Side chains at the interface of a minibinder and a PsbP domain protein

The target is a PsbP C-terminal domain-containing protein from Treponema pedis, possibly one domain of it. Its binding site is a sheet of strands bordered by a helix and several loops, mixing hydrophobic and polar side chains.

Target sequence: MKKMFIAVLFCTLFFAAASAQNSCTDKSGNFTFIMPDGWTAVNVSGAQYKLAAGLTIENFTQNISAVREKYSGTLEEYVEEAKKNILNSEILKEEEFGNDYNAEAKKIVFETVYENLLLKQYLYIFKIDNVCFLFTCSCLADEPEEIEDVFDESMKTFHTLHKEM

Starting binder: DDDDDDGNRPFYALFYLAYNQIFLFIQSNGLEDDEEVAELMEELHAKIEEGAPKEEILEAFEKLMEAIREAREQ

Backbone model:
């Protein structure tokens, strides 16, 4: 097994293959994205779709959680209403987000008090056809801000596997 | 309120995001085997799945968080 692991690593270095081996893909959710290095795709009981899980620090597991729902309005309308439903949180910023695969996305950064933990959450909302895809990237609030670049790089790779509708 | 205007249960996706976060928290804190936590997780999930009124879902979240707090103090 060690030999096989080493061979796989060497075969994939030229290709930036960590990204290919590091994809979170859910066919039922119609999404794929490249996870941060060292993260793994996991199934959570009761979750609709796969999640990406990272480091566990102080009993908190860094994660990217994905959901989707049909929405016939505009991205702007969805985002304004979604902000009313972000509970127990303080919104820190809202900005446009762009990646290589679609034209409409928003990013909302907020802090959430969760038990005795303060989380920082980076919500990326993409509207593709009549579907909103939501990805929440979560870490402890005292994580160095460089983690935002890690989440941005991951979400820039988000795309659908096939056309919606 | 105007939630009814946009189709069935708009923004229930956000409840799933919160559910997913709680699940990972339970796992990271070794609380999977607490019977009250497990039961309240199932009740929360069921309320989200059936599209219960938002107030009922929020109440289920609060009950679950209190059970988690109590279990952690053990």

The binder has 74 residues and three helices. Helix 1 lies across the target's strands, while helix 3 reaches the target's Tyr114, Glu115 and Asn116. Each variant is made from the best design so far and compared with it. All structures and binding effects described here are computed predictions, not measurements.

Per the model, D3P probably leaves affinity unchanged. Neither aspartate nor proline makes steady contact with the target from this spot in the binder's opening loop, so there is little to gain or lose. The starting design stays.

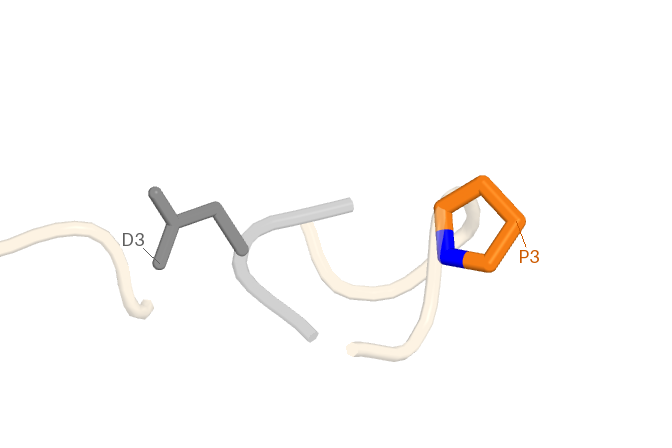
D3P, with no target residue near enough to draw; in the close-ups, old side chains are gray, new ones orange and target residues blue. In every panel, a dashed line is a polar contact in that particular model; some don't hold up in repeat predictions, and the text doesn't count them.

The R69P variant is predicted to lose a great deal of affinity and is dropped. Arg69, in helix 3, forms a salt bridge with the target's Glu115, whereas proline makes no steady contact. Proline also lacks the backbone NH that a helix needs, so distortion may contribute. Far away, binder Tyr19 loses its hold on the target's Ser45 and Gly46.

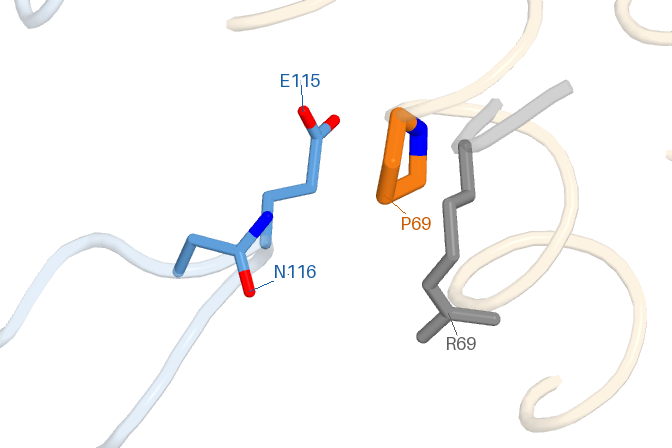
R69P beside the target's Glu115 and Asn116.

The predicted effect of Q21N on affinity is detrimental. From helix 1, Gln21 hydrogen-bonds to the target's Asn63 and Ser138 and lies against Phe60 and Leu119. Asparagine, one carbon shorter, only rests on the target's Tyr114. In this pose its amide apparently finds no partner, and glutamine stays.

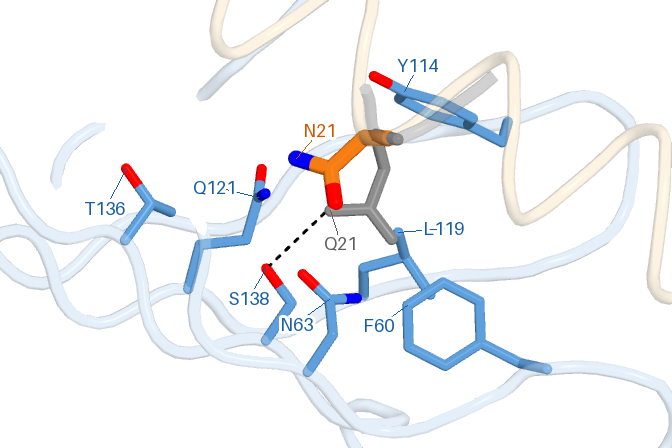
Q21N among the target's Phe60, Asn63, Tyr114, Leu119 and Ser138.

It seems from the model that R72F binds less strongly than the best design so far, so it is set aside. Arg72, in helix 3, makes a salt bridge to the target's Glu115 and a hydrogen bond to Asn116. Phenylalanine can offer neither and finds no steady contact on this polar loop.

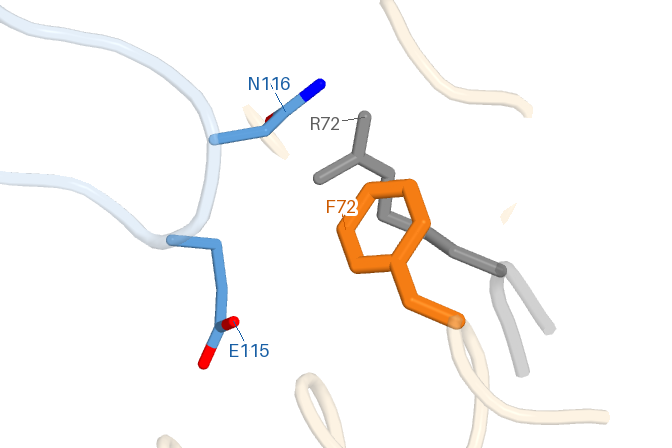
R72F near the target's Glu115 and Asn116.

Per the model, F23A probably does not alter affinity. Phe23, in helix 1, covers the target's Val44 and Ser45, which alanine only grazes. Other contacts shift both ways, suggesting that the ring contributes little overall. The starting design remains the reference.

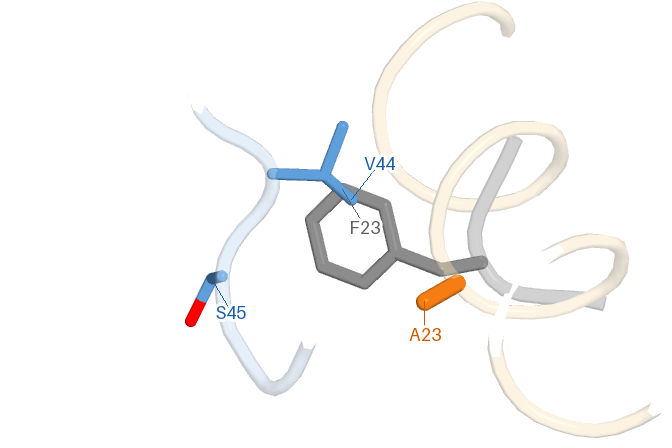
F23A opposite the target's Val44 and Ser45.

The F11G variant is predicted to gain affinity and becomes the best design so far. Phe11, in the loop just before helix 1, leans on the target's Asn85. Glycine instead uses its backbone to hydrogen-bond to both Glu69 and Asn85. Binder Pro10 also reaches target Tyr71, and binder Leu14 reaches target Leu123 and Leu134. Removing the side chain plausibly lets the loop settle closer.

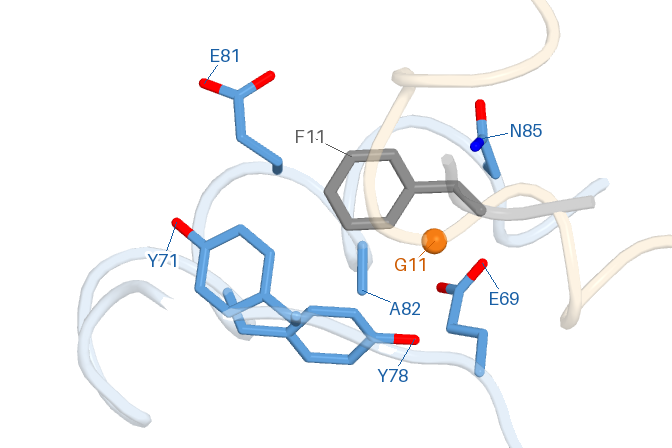
F11G with the target's Glu69, Tyr71, Tyr78 and Asn85.

No effect on affinity is expected from L17S+S28Q, and the pair is not kept. In helix 1, Leu17 lies on the target's Ser65, Ala66, Val67 and Thr136, while serine merely brushes the last two. Gln28, further along the helix, preserves the serine's contact with target Asn59 and its hydrogen bond to Thr61. The contacts do not explain why the lost packing costs so little.

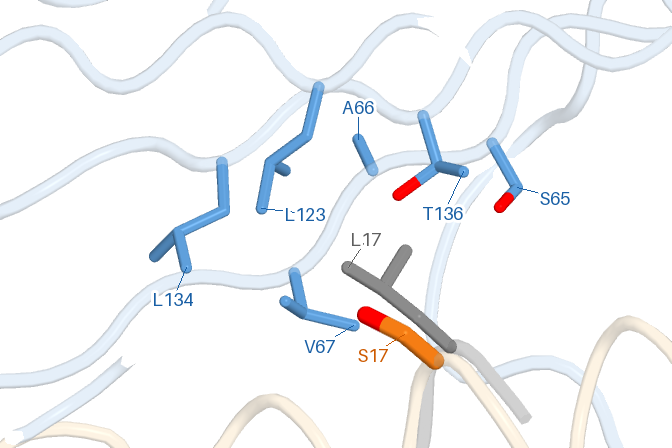
L17S over the target's Ser65, Ala66, Val67 and Thr136.

It appears that F15L+E42N binds more weakly in the model, so both substitutions are discarded. Leu15, in helix 1, touches the target's Asn85 and Leu87 as phenylalanine does, and position 42 in helix 2 has no steady contact either way. Binder Tyr19 and His45 lose their hydrogen bonds to the target backbone at Ser45 and Gly46. That may explain the decline, but neither substitution can be singled out.

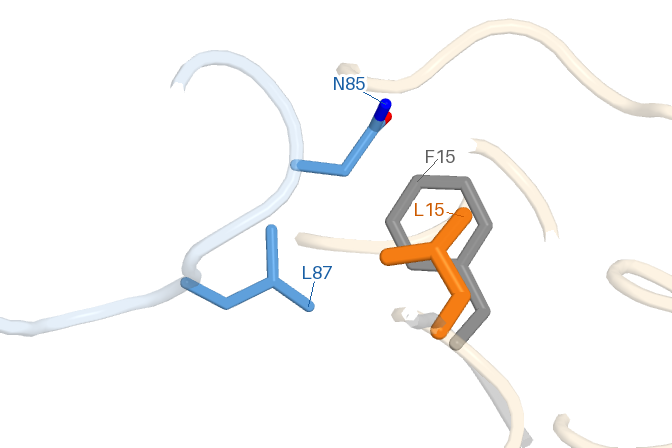
F15L beside the target's Asn85 and Leu87.

Per the model, R69N probably leaves affinity where it is, and arginine stays. Asparagine still touches the target's Glu115 but forms no salt bridge, and binder Arg72 loses its hydrogen bond to target Asn116. The salt bridge from position 69 thus looks dispensable, which points to backbone disruption as the likelier trouble with proline.

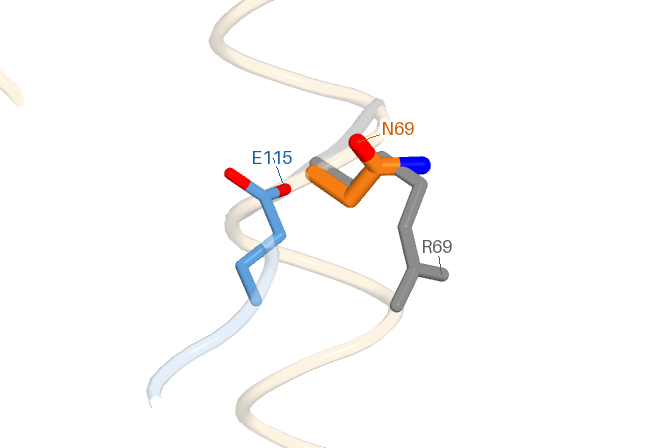
R69N next to the target's Glu115.

The L17K+L24I variant is expected to lose affinity and is not carried forward. Lys17 leaves the target's Ser65, Ala66 and Val67, keeps Thr136, reaches Phe110 and hydrogen-bonds to Gln121. Ile24, also in helix 1, keeps target Asn63 but trades Val44 for Leu51 and Thr61. Burying a lysine's charge could cost more than its hydrogen bond repays, though the isoleucine may also matter.

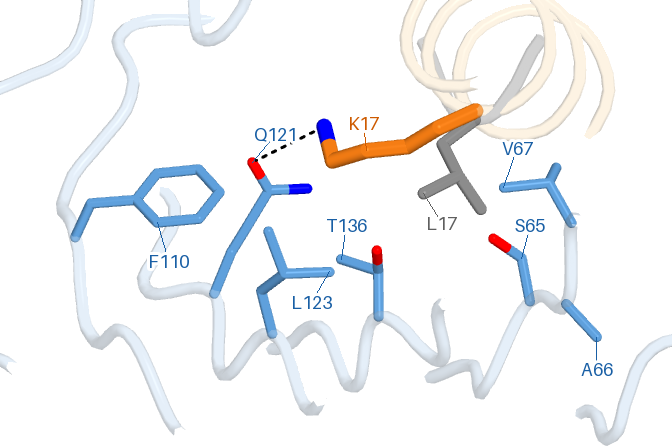
L17K among the target's Ser65, Val67, Phe110, Gln121 and Thr136.

The computed effect of G11E on affinity is unfavorable, so glycine stays. Glutamate touches the target's Asn85, but glycine's backbone hydrogen bonds to Glu69 and Asn85 vanish, and binder Pro10 moves off target Tyr71. A side chain here seems to displace the loop, and this one also brings negative charge near the target's Glu69.

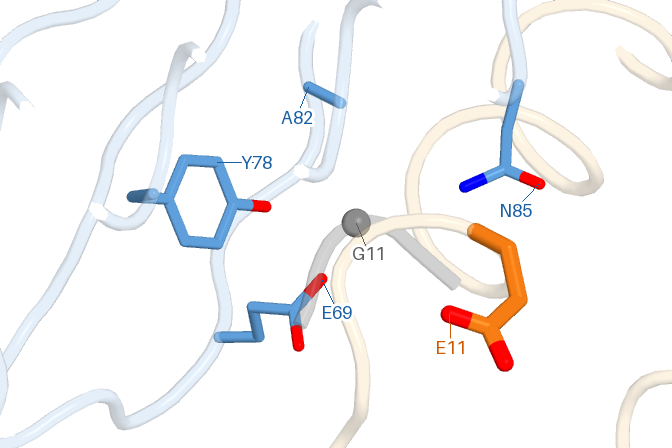
G11E with the target's Glu69, Tyr78, Ala82 and Asn85.

It seems that Y16H+L24K binds less strongly, as modelled, and it is dropped. His16, in helix 1, keeps the tyrosine's contact with the target's Gln48. Lys24 moves from target Val44 and Asn63 to Leu51 and Thr61, and binder Asn29 loses its hydrogen bond to the backbone of target Asn59. A charge may suit this partly hydrophobic patch poorly, but the two substitutions are not separated.

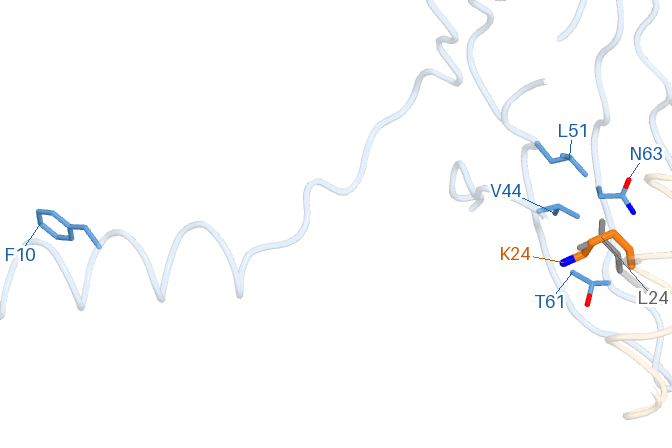
L24K near the target's Val44, Leu51, Thr61 and Asn63.

Per the model, R72H probably makes no difference to affinity, and it is not adopted. Histidine gives up arginine's salt bridge and its bond to the target's Asn116, yet touches Glu115 and hydrogen-bonds to it. Set beside phenylalanine, this suggests that a polar partner for Glu115 is enough at position 72.

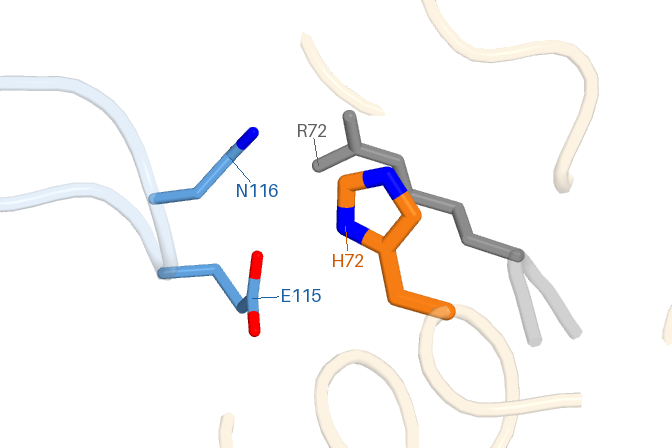
R72H facing the target's Glu115 and Asn116.

The N20M+Q21Y variant suffers a large predicted loss of affinity and is discarded. Met20 spreads over the target's Val44, Tyr49, Leu51 and Ser65 but cannot keep asparagine's hydrogen bond to Ser65. Tyr21 stays against target Tyr114 and Leu119 while losing Phe60 and the bonds to Asn63 and Ser138. Binder Tyr16 and Tyr19 lose contacts too. Together, the bulkier residues probably crowd the middle of helix 1 and leave polar target groups unpaired.

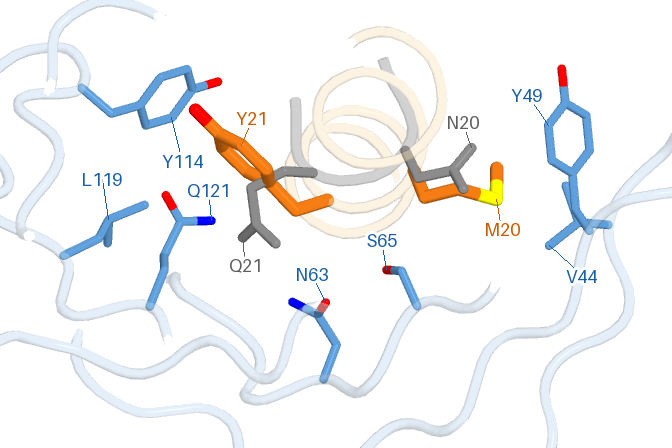
N20M+Q21Y with the target's Val44, Tyr49, Asn63, Ser65, Tyr114 and Leu119.

The predicted effect of L14V on affinity is beneficial, and it joins F11G in the best design so far. Near the start of helix 1, Leu14 touches the target's Ala82, Asn85, Leu123 and Leu134. Valine keeps the first two and exchanges the leucines for Ile86. The shorter side chain may fit better against the target's helix, although contacts are also lost elsewhere and do not clearly explain the gain.

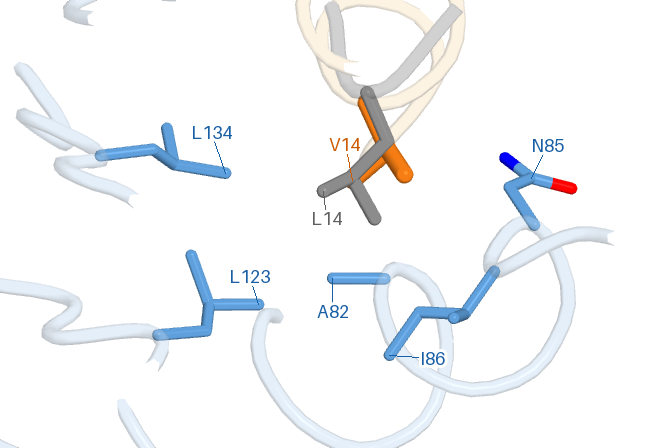
L14V among the target's Ala82, Asn85, Ile86, Leu123 and Leu134.

It seems from the model that Q21N+S28A binds more strongly, and both substitutions are carried forward. Asn21 gives up the target's Ser138 and Leu119 but hydrogen-bonds to Asn63 and Tyr114 and touches Phe60. Ala28 loses serine's bond to target Thr61, keeps Asn59 and adds Phe60. Q21N alone was predicted to weaken the starting design, where its amide went unpaired. The difference could come from Ala28, from the earlier F11G and L14V, or from their combination.

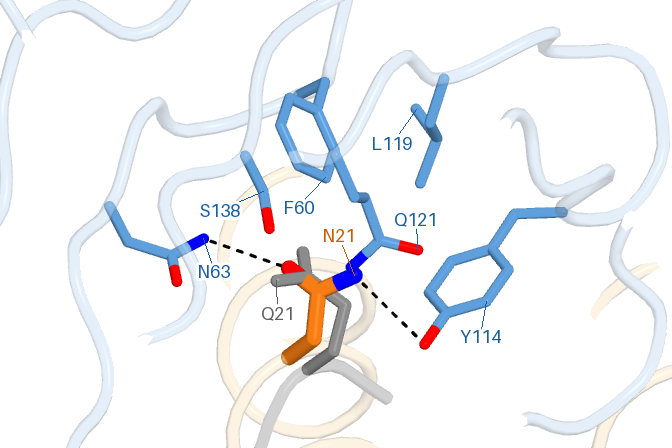
Q21N with the target's Phe60, Asn63, Tyr114, Leu119 and Ser138.

Per the model, F23A probably does not alter affinity in this newer background either. Alanine loses the target's Ser45 and scarcely reaches Val44, while binder Leu24 takes over contact with target Leu51 from Asn20. The ring again looks optional, but with no gain the phenylalanine stays.

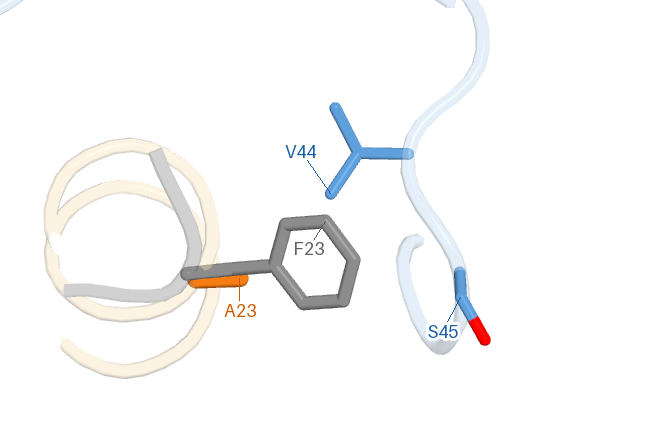
F23A beside the target's Val44 and Ser45.

The G11H variant is predicted to lose affinity and is not kept. Histidine lies against the target's Tyr78, Glu81 and Ala82 and retains the backbone bond to Asn85, but loses the one to Glu69. Binder Pro10 comes away from target Tyr71, Tyr78 and Glu81, so the new ring apparently wins its contacts at the proline's expense.

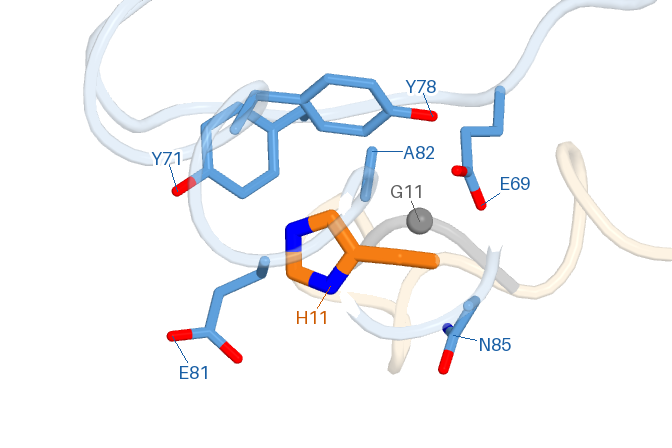
G11H among the target's Glu69, Tyr71, Tyr78, Glu81, Ala82 and Asn85.

The best design overall is F11G+L14V+Q21N+S28A. It is predicted to bind far better than the start, with a confidently modelled interface.

Final binder: DDDDDDGNRPGYAVFYLAYNNIFLFIQANGLEDDEEVAELMEELHAKIEEGAPKEEILEAFEKLMEAIREAREQ

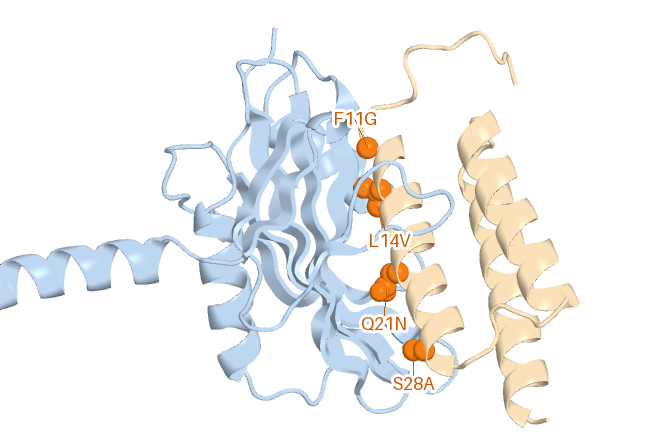
The final complex, with the target pale blue, the binder pale orange and side chains that differ from the start as orange spheres.

For this target, the predictions favor a close fit along helix 1 and the loop before it. Binder position 11 does best as glycine, with its backbone bonded to the target's Glu69 and Asn85 and neighboring Pro10 against target Tyr71. Phenylalanine, glutamate and histidine all fare worse there. Position 14 favors valine over leucine. Positions 20 and 21 appear to want amides that pair with the target's Ser65 and Asn63, with Asn21 favored only in the later design, alongside Ala28.

Leucines at binder positions 17 and 24 cover the target's strands, although one paired variant tolerates serine at 17, and the ring at 23 seems expendable. In helix 3, the predictions favor a polar partner for the target's Glu115 at position 72, either arginine or histidine, while position 69 accepts arginine or asparagine. They argue against proline at 69 and phenylalanine at 72 and, on the weaker evidence of paired substitutions, against lysine at 17 or 24 and bulky replacements for the amides at 20 and 21.